The starting design is a helical minibinder of 91 residues, modelled against a bacterial toxin YdaT domain-containing protein from Enterobacterales.

Starting binder: SDEDAERAEELKEFTMLFLSRVKRALAAGLKKNPDSEELKQAARDYAKAFPVLKSKIKAAHKKGDLDALKALLSDAKKYHKSVKEFVKARQ

Target: MEIKHEHLRDALRGWATELTQRTVTAEITRAYFALDLNRPHLERIEQADGTVDFDAWRNNKQRIFRWLDSDTERARQKIRLLQPAILAALPAELRARLVAGTSISYLAIRALKEHQDVVAAALLNASRVDFERECDEAERSLRELRQAYSALH

Backbone model:
Amino acid sequence: MEIKHEHLRDALRGWATELTQRTVTAEITRAYFALDLNRPHLERIEQADGTVDFDAWRNNKQRIFRWLDSDTERARQKIRLLQPAILAALPAELRARLVAGTSISYLAIRALKEHQDVVAAALLNASRVDFERECDEAERSLRELRQAYSALH
Amino acid sequence: SDEDAERAEELKEFTMLFLSRVKRALAAGLKKNPDSEELKQAARDYAKAFPVLKSKIKAAHKKGDLDALKALLSDAKKYHKSVKEFVKARQ
Repeated sequence: MEIKHEHLRDALRGWATELTQRTVTAEITRAYFALDLNRPHLERIEQADGTVDFDAWRNNKQRIFRWLDSDTERARQKIRLLQPAILAALPAELRARLVAGTSISYLAIRALKEHQDVVAAALLNASRVDFERECDEAERSLRELRQAYSALH
Repeated sequence: SDEDAERAEELKEFTMLFLSRVKRALAAGLKKNPDSEELKQAARDYAKAFPVLKSKIKAAHKKGDLDALKALLSDAKKYHKSVKEFVKARQ
């Protein structure tokens, strides 16, 4: 499932408002190394001997939030690579809202396609059985979209 | 100095981070085993300890006492490790 950069940005900005950017960075970095990721480059903050590297902490904060706030394709790619660590670090409620918002995009596109199929069936004089089947599918797709929308709002 | 003040803020913030990790570990353990009296008692122990630890962290930070903040960071890390192991053993 691909999550839009703008949705990740909004979720992390919201989380950083409740915490600090430095705290968000520490949790993302912890997840990054727990998942054994190696791209994009992040420095280890919490060392094997238990010490905390405060310079690495500051550097990672600057990297993550610069990538997050940038509109360049390079920065967007960095965030896509970091996405598994971001999702693992997010509180469950924020992760669920982020995933549901992505599901809304998918469900909206599907609902549009299913309704186009109803129109096509009508214009091509489909059998009554085929037309009613398309209508049932379109109704189901709209119901699913409504449910997903209600979960966010 | 400005460097010492920044380091004190960093030590305070990371120490508070470890305490939040303790809370999350206990919450996750209780979600899986909501009737565990051992986990309930550990959560009550945390609830009693947290305001005392927070007060010590704030006092050390106000004084700019970097050695005290380093000791509190070490304590919070040990607390977190101990709670993680405690919760894991009861899953």

The binder rests mainly on its first helix. Its Phe14 sits among the target's Ala26, Ile45, Glu46, Val52 and Trp57. On one side, binder Glu6, Glu10 and Glu13 form salt bridges with target arginines, and on the other, binder Arg21 and Arg24 pair with target glutamates. All structures and binding outcomes here are computed, and none is measured. Each mutant is made from the best design so far, called the parent, and compared with it.

## Mutant 1: D2P/F14Y

Q: Binder Asp2 has no steady target contact, while Phe14 lies against the target's Ala26, Ile45, Glu46, Val52 and Trp57. Is predicted binding preserved, improved, or reduced following D2P/F14Y?

A: Improved, and this mutant becomes the parent. Tyr14 keeps the old packing, adds target Phe54 and hydrogen-bonds to target Glu46, which binder Phe18 now also touches. Pro2 makes no steady contact. A hydroxyl that finds a polar partner without sacrificing ring packing is a plausible explanation, though neither substitution is tested alone.

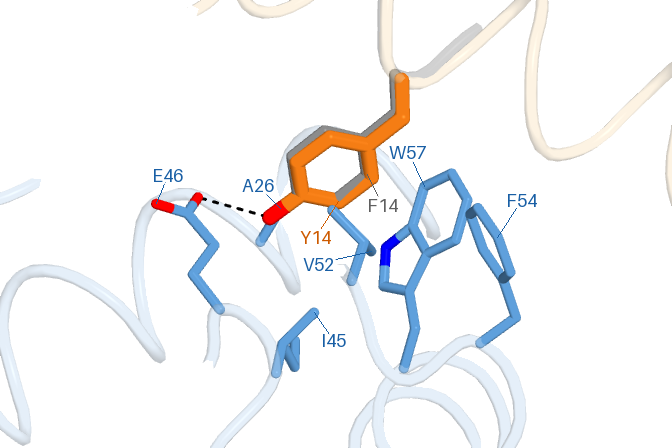
F14Y beside target Ala26, Ile45, Glu46, Val52, Phe54 and Trp57, with the old side chain gray, the new one orange and target residues blue. In every panel, a dashed line is a polar contact in that particular model; the discussion ignores those that don't recur across predictions.

## Mutant 2: L17V

Q: Binder Leu17 leans on target Glu27. Assume L17V were introduced. Is binding predicted to drop?

A: No, it's predicted to stay about level, and the parent is kept. The shorter valine meets target Thr23 and Ala26 instead. Binder Arg21 gains packing with target Glu27, while binder Glu10 loses it with target Trp57. These exchanges seem to cancel out.

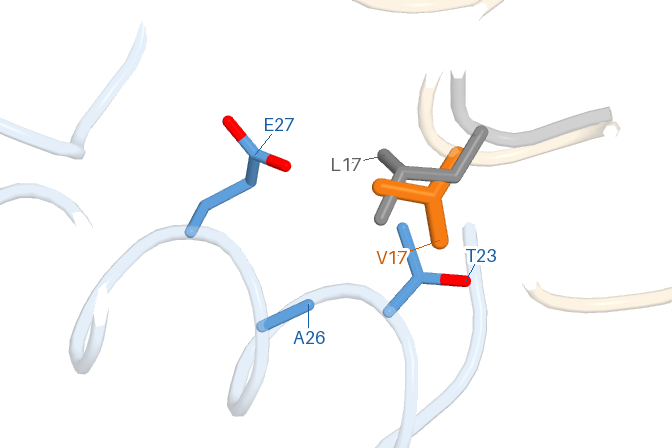
L17V with target Thr23, Ala26 and Glu27.

## Mutant 3: E13W/Y14W

Q: Binder Glu13 hydrogen-bonds to target Thr20, forms a salt bridge with Arg22 and touches Trp57. Binder Tyr14 occupies the pocket beside target Glu46. What would you expect from E13W/Y14W?

A: Expect much weaker binding, probably. The model cannot place this mutant reliably, and the parent stays. Adjacent tryptophans may be too bulky here, and they remove both an acidic group and the tyrosine hydroxyl. Either substitution could be responsible.

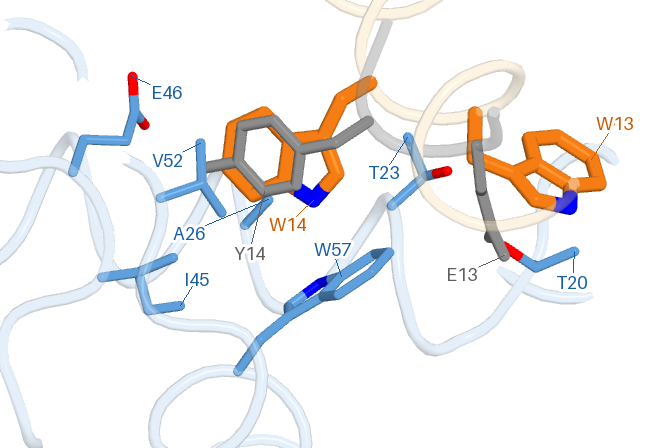
E13W/Y14W with target Thr20, Thr23, Ala26, Ile45, Glu46, Val52 and Trp57.

## Mutant 4: L11E

Q: Binder Leu11 rests against target Phe54. How is predicted binding affected by L11E?

A: Very negatively, so leucine stays. Glu11 still reaches target Phe54, but binder Phe18 loses touch with target Glu46. The likely cost is chemical: a carboxylate sheds water reluctantly, and a nonpolar ring face offers little in return. A contact can persist while becoming less favorable.

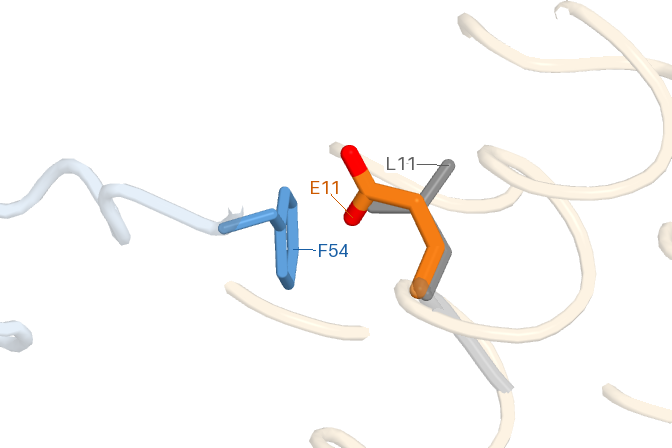
L11E with target Phe54.

## Mutant 5: E6Q/E10Q

Q: In this parent, binder Glu6 has no steady target contact. Binder Glu10 lies against target Phe54 and Trp57 and forms a salt bridge with Arg58. Is E6Q/E10Q predicted to bind worse than the parent?

A: Yes, it is worse, and it is set aside. Gln6 only grazes target Arg58, and Gln10 retains just Phe54. Binder Glu13 loses its hydrogen bond to target Thr20, binder Leu17 moves from target Glu27 to Thr23, and binder Phe18 leaves target Glu46. Removing negative charge near the target's arginines, with no new bond to compensate, may explain the decline.

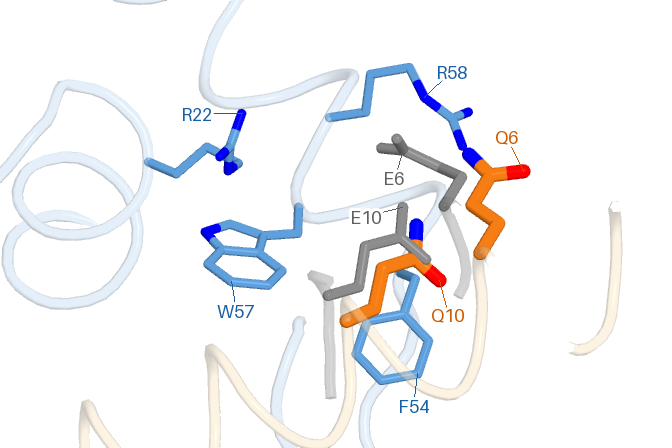
E6Q/E10Q with target Arg22, Phe54, Trp57 and Arg58.

## Mutant 6: E10P

Q: Binder Glu10, within the first helix, again starts out touching target Phe54, Trp57 and Arg58. Is predicted binding preserved, improved, or reduced following E10P?

A: Greatly reduced, with no dependable binding arrangement, so the parent stands. Proline lacks the backbone NH needed for helical hydrogen bonding. It probably distorts the main binding helix, besides giving up the salt bridge.

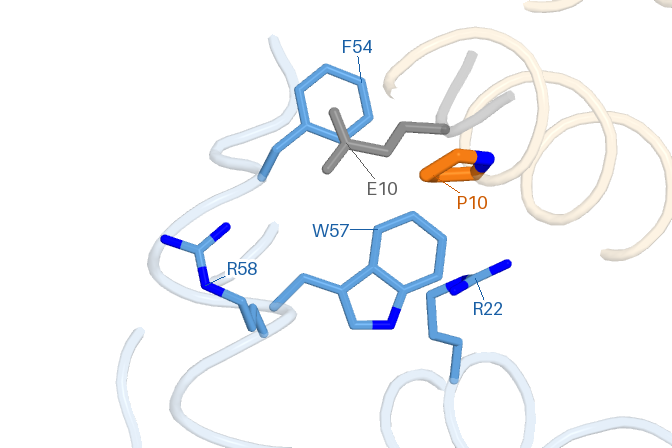
E10P with target Arg22, Phe54, Trp57 and Arg58.

## Mutant 7: E10F/R24K

Q: Binder Glu10 pairs with target Arg58 beside Phe54 and Trp57, and binder Arg24 pairs with target Glu27. Assume E10F/R24K were introduced. Is binding predicted to drop?

A: Yes, it's predicted to drop steeply, and neither substitution is kept. Phe10 packs against target Arg22, Ala26, Phe54 and Trp57, while Lys24 finds no steady partner. The binder shifts, gaining contacts through its Glu6 and Phe18, but its Tyr14 loses target Ile45 and Val52. The new ring may be crowding the tyrosine out of place, although the lost salt bridges could also matter.

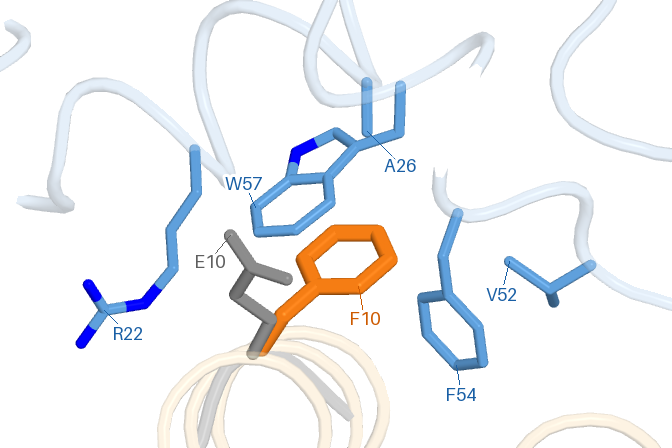
E10F with target Arg22, Ala26, Val52, Phe54 and Trp57, the old binder overlaid on the new pose.

## Mutant 8: E10N/M16F

Q: Binder Glu10 still contacts target Phe54, Trp57 and Arg58, whereas binder Met16 has no steady partner on the target. What would you expect from E10N/M16F?

A: Expect stronger binding, probably, and this becomes the parent. Asn10 hydrogen-bonds to target Arg22 and stays against Phe54, while Phe16 makes no steady target contact. Binder Lys31 gains a salt bridge with target Glu93, and binder Leu17 moves from target Glu27 to Thr23. Binder Arg7 and Glu13 lose target Phe54 and Thr20, respectively. The short amide may fit this site well, but Phe16 could contribute indirectly.

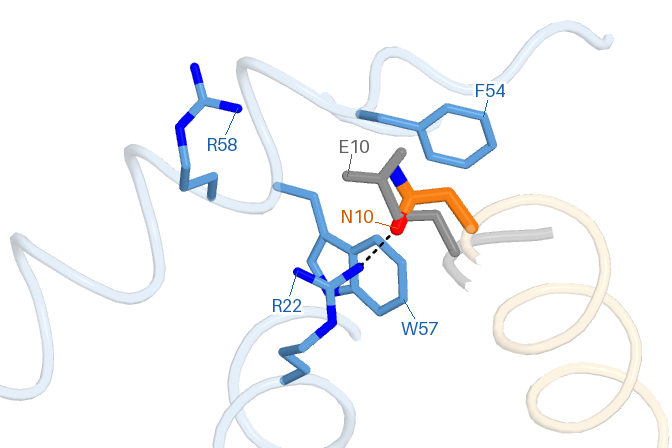
E10N with target Arg22, Phe54, Trp57 and Arg58.

## Mutant 9: N10F

Q: Binder Asn10 now hydrogen-bonds to target Arg22 and touches Phe54. How is predicted binding affected by N10F?

A: Very negatively. No convincing complex emerges, and asparagine stays. With phenylalanine as the only change, the result suggests that a bulky nonpolar ring is unwelcome here despite the target's nearby aromatics.

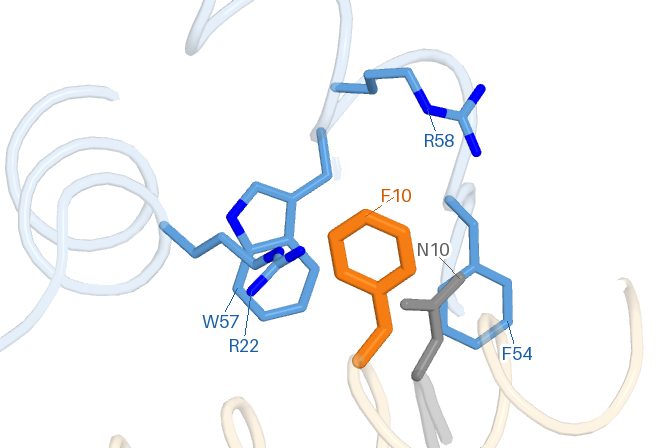
N10F with target Arg22, Phe54, Trp57 and Arg58.

## Mutant 10: R24K/K84W

Q: Binder Arg24 forms a salt bridge with target Glu27, and binder Lys84 sits near the similarly charged target Arg30. Is R24K/K84W predicted to bind worse than the parent?

A: Yes, it is worse, so the parent remains. Neither new residue holds a steady target contact, and binder Lys31 loses target Glu93. As in mutant 7, lysine keeps the charge at position 24 but misses the salt bridge, perhaps because it lacks arginine's reach and broad tip. Any relief from removing Lys84 seems insufficient, though the separate effects are unknown.

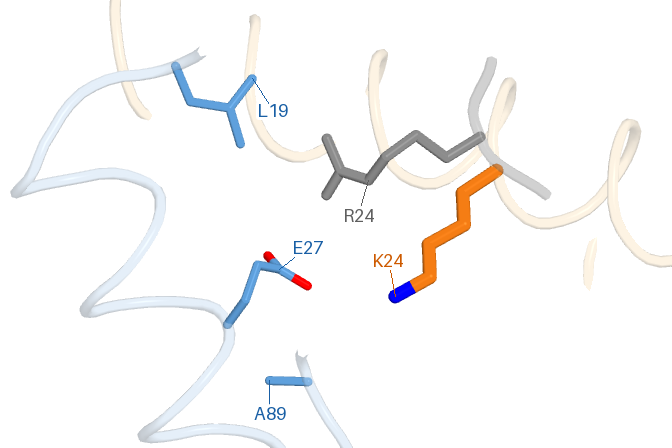
R24K with target Leu19, Glu27 and Ala89.

## Mutant 11: N10Q

Q: Binder Asn10 bonds with target Arg22 next to Phe54. Is predicted binding preserved, improved, or reduced following N10Q?

A: Reduced, and the parent is unchanged. Gln10 keeps target Phe54 but loses the hydrogen bond, and binder Lys31 parts from target Glu93. Binder Glu6 and Arg7 regain target Arg58 and Phe54, respectively, without making up the difference. An extra methylene apparently misplaces the amide, and glutamine has no charge to compensate as glutamate might.

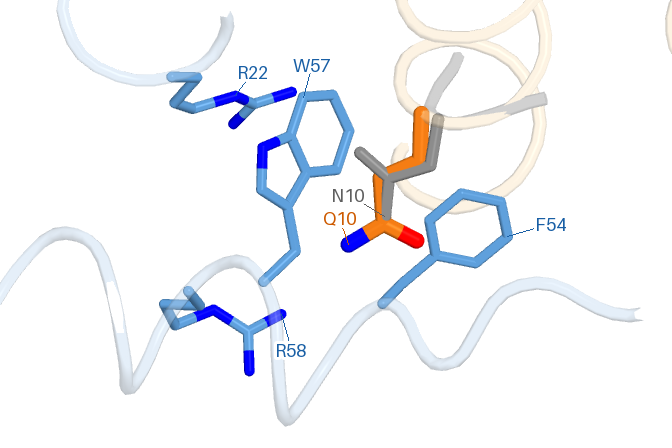
N10Q with target Arg22, Phe54, Trp57 and Arg58.

## Mutant 12: R21K/L73V

Q: Binder Arg21 forms salt bridges with target Glu27 and Glu46 while lying against Arg30. Binder Leu73, on the third helix, just brushes target Val52. Assume R21K/L73V were introduced. Is binding predicted to drop?

A: Yes, it's predicted to drop sharply, with no reliable placement, and the mutant is discarded. Lysine may be unable to span the glutamates as arginine's guanidinium does. Valine could also disturb the binder's own helix packing, so the cause remains open.

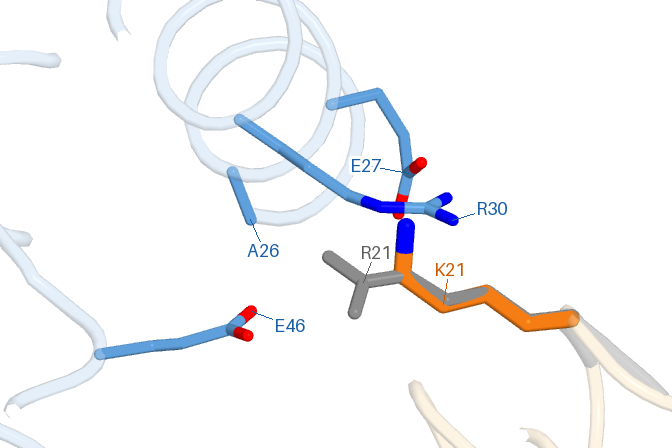
R21K with target Ala26, Glu27, Arg30 and Glu46, the mutant overlaid on the parent's pose.

## Mutant 13: K77F

Q: Binder Lys77, on the third helix, makes only glancing contact with target Gln47 and Gly50. What would you expect from K77F?

A: Expect stronger binding, probably, and this is the new parent. Phe77 settles against Asp49 and Gly50 in a target loop. Binder Phe18 gains target Val52, although binder Lys31 loses target Glu93. Glycine leaves the backbone exposed, which likely suits a flat ring better than a flexible lysine.

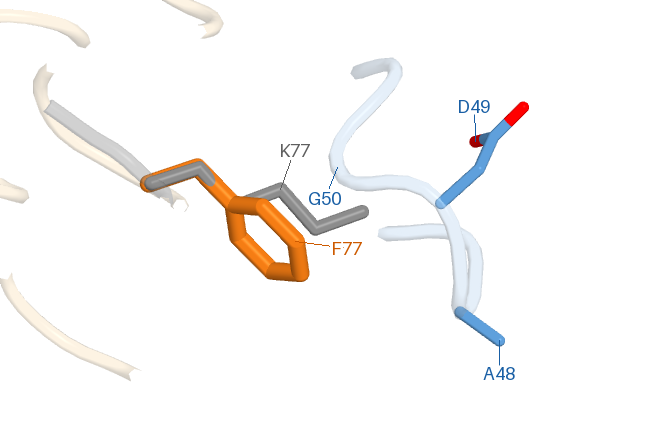
K77F with target Ala48, Asp49 and Gly50, the old binder overlaid on the new pose.

## Mutant 14: Y14E/Y46F

Q: Binder Tyr14 fills its largely nonpolar pocket and hydrogen-bonds to target Glu46. The binder's own Tyr46, on the second helix, has no steady target contact. How is predicted binding affected by Y14E/Y46F?

A: Very negatively. The model finds no trustworthy arrangement, and both tyrosines stay. Y14E is the likelier cause, since it removes the ring and puts a negative charge beside target Glu46, but an effect of Y46F cannot be excluded.

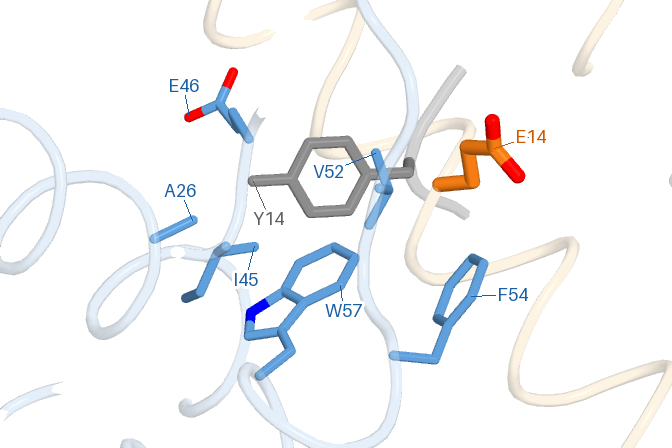
Y14E with target Ala26, Ile45, Glu46, Val52, Phe54 and Trp57.

## Mutant 15: K31R

Q: In this parent, binder Lys31 lies against target Gln116 and the similarly charged Lys113. Is K31R predicted to bind worse?

A: No, it is about equivalent, and lysine is retained. Arg31 only skims target Glu93. Since this position changes partners between designs, it probably contributes little.

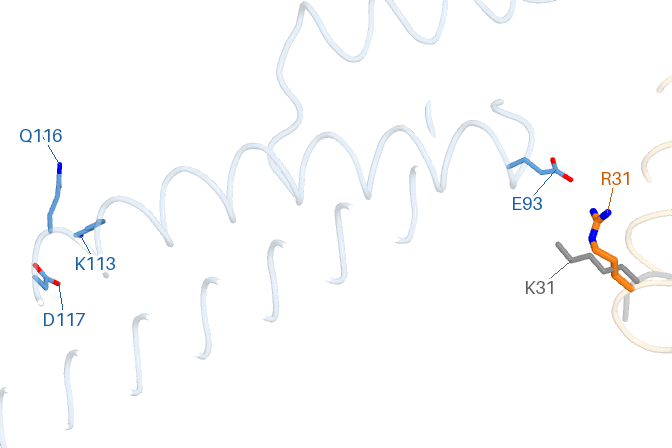
K31R with target Glu93, Lys113, Gln116 and Asp117.

## What the predictions favor

The best design is mutant 13, carrying D2P/E10N/F14Y/M16F/K77F. It is predicted to bind far better than the start, with a confidently modelled interface.

Final binder: SPEDAERAENLKEYTFLFLSRVKRALAAGLKKNPDSEELKQAARDYAKAFPVLKSKIKAAHKKGDLDALKALLSDAFKYHKSVKEFVKARQ

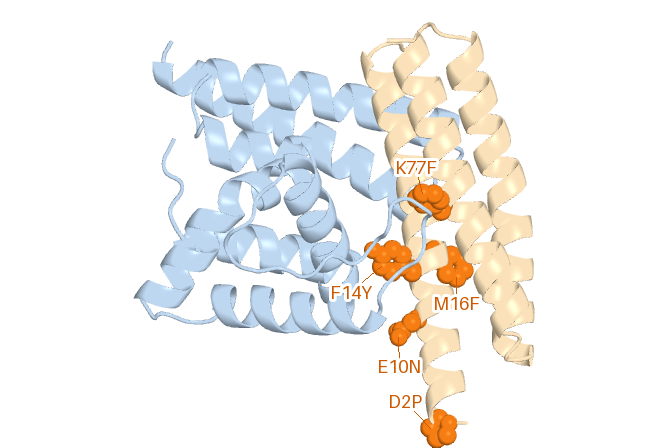
The final complex, with the target pale blue, the binder pale orange and side chains that differ from the start as orange spheres.

The predictions favor an intact first helix with tyrosine at binder position 14, packed into the pocket around target Ile45, Val52 and Trp57 and bonded to Glu46. Binder Leu11 and Phe18 supply nonpolar packing on either side. Position 10 does best with asparagine, short and polar, and nearby Glu13 also engages target Arg22. Arginines at binder positions 21 and 24 appear to suit the target's glutamates, though their replacements are only tested alongside other changes. Phenylalanine at binder position 77 covers the target loop at Asp49 and Gly50, while positions 17 and 31 tolerate the conservative swaps tried.

The predictions argue against proline, phenylalanine or glutamine at binder position 10 and glutamate at 11. Less certainly, because the evidence comes from paired substitutions, they also discourage tryptophans at 13 and 14, glutamate at 14, and lysine at 21 or 24.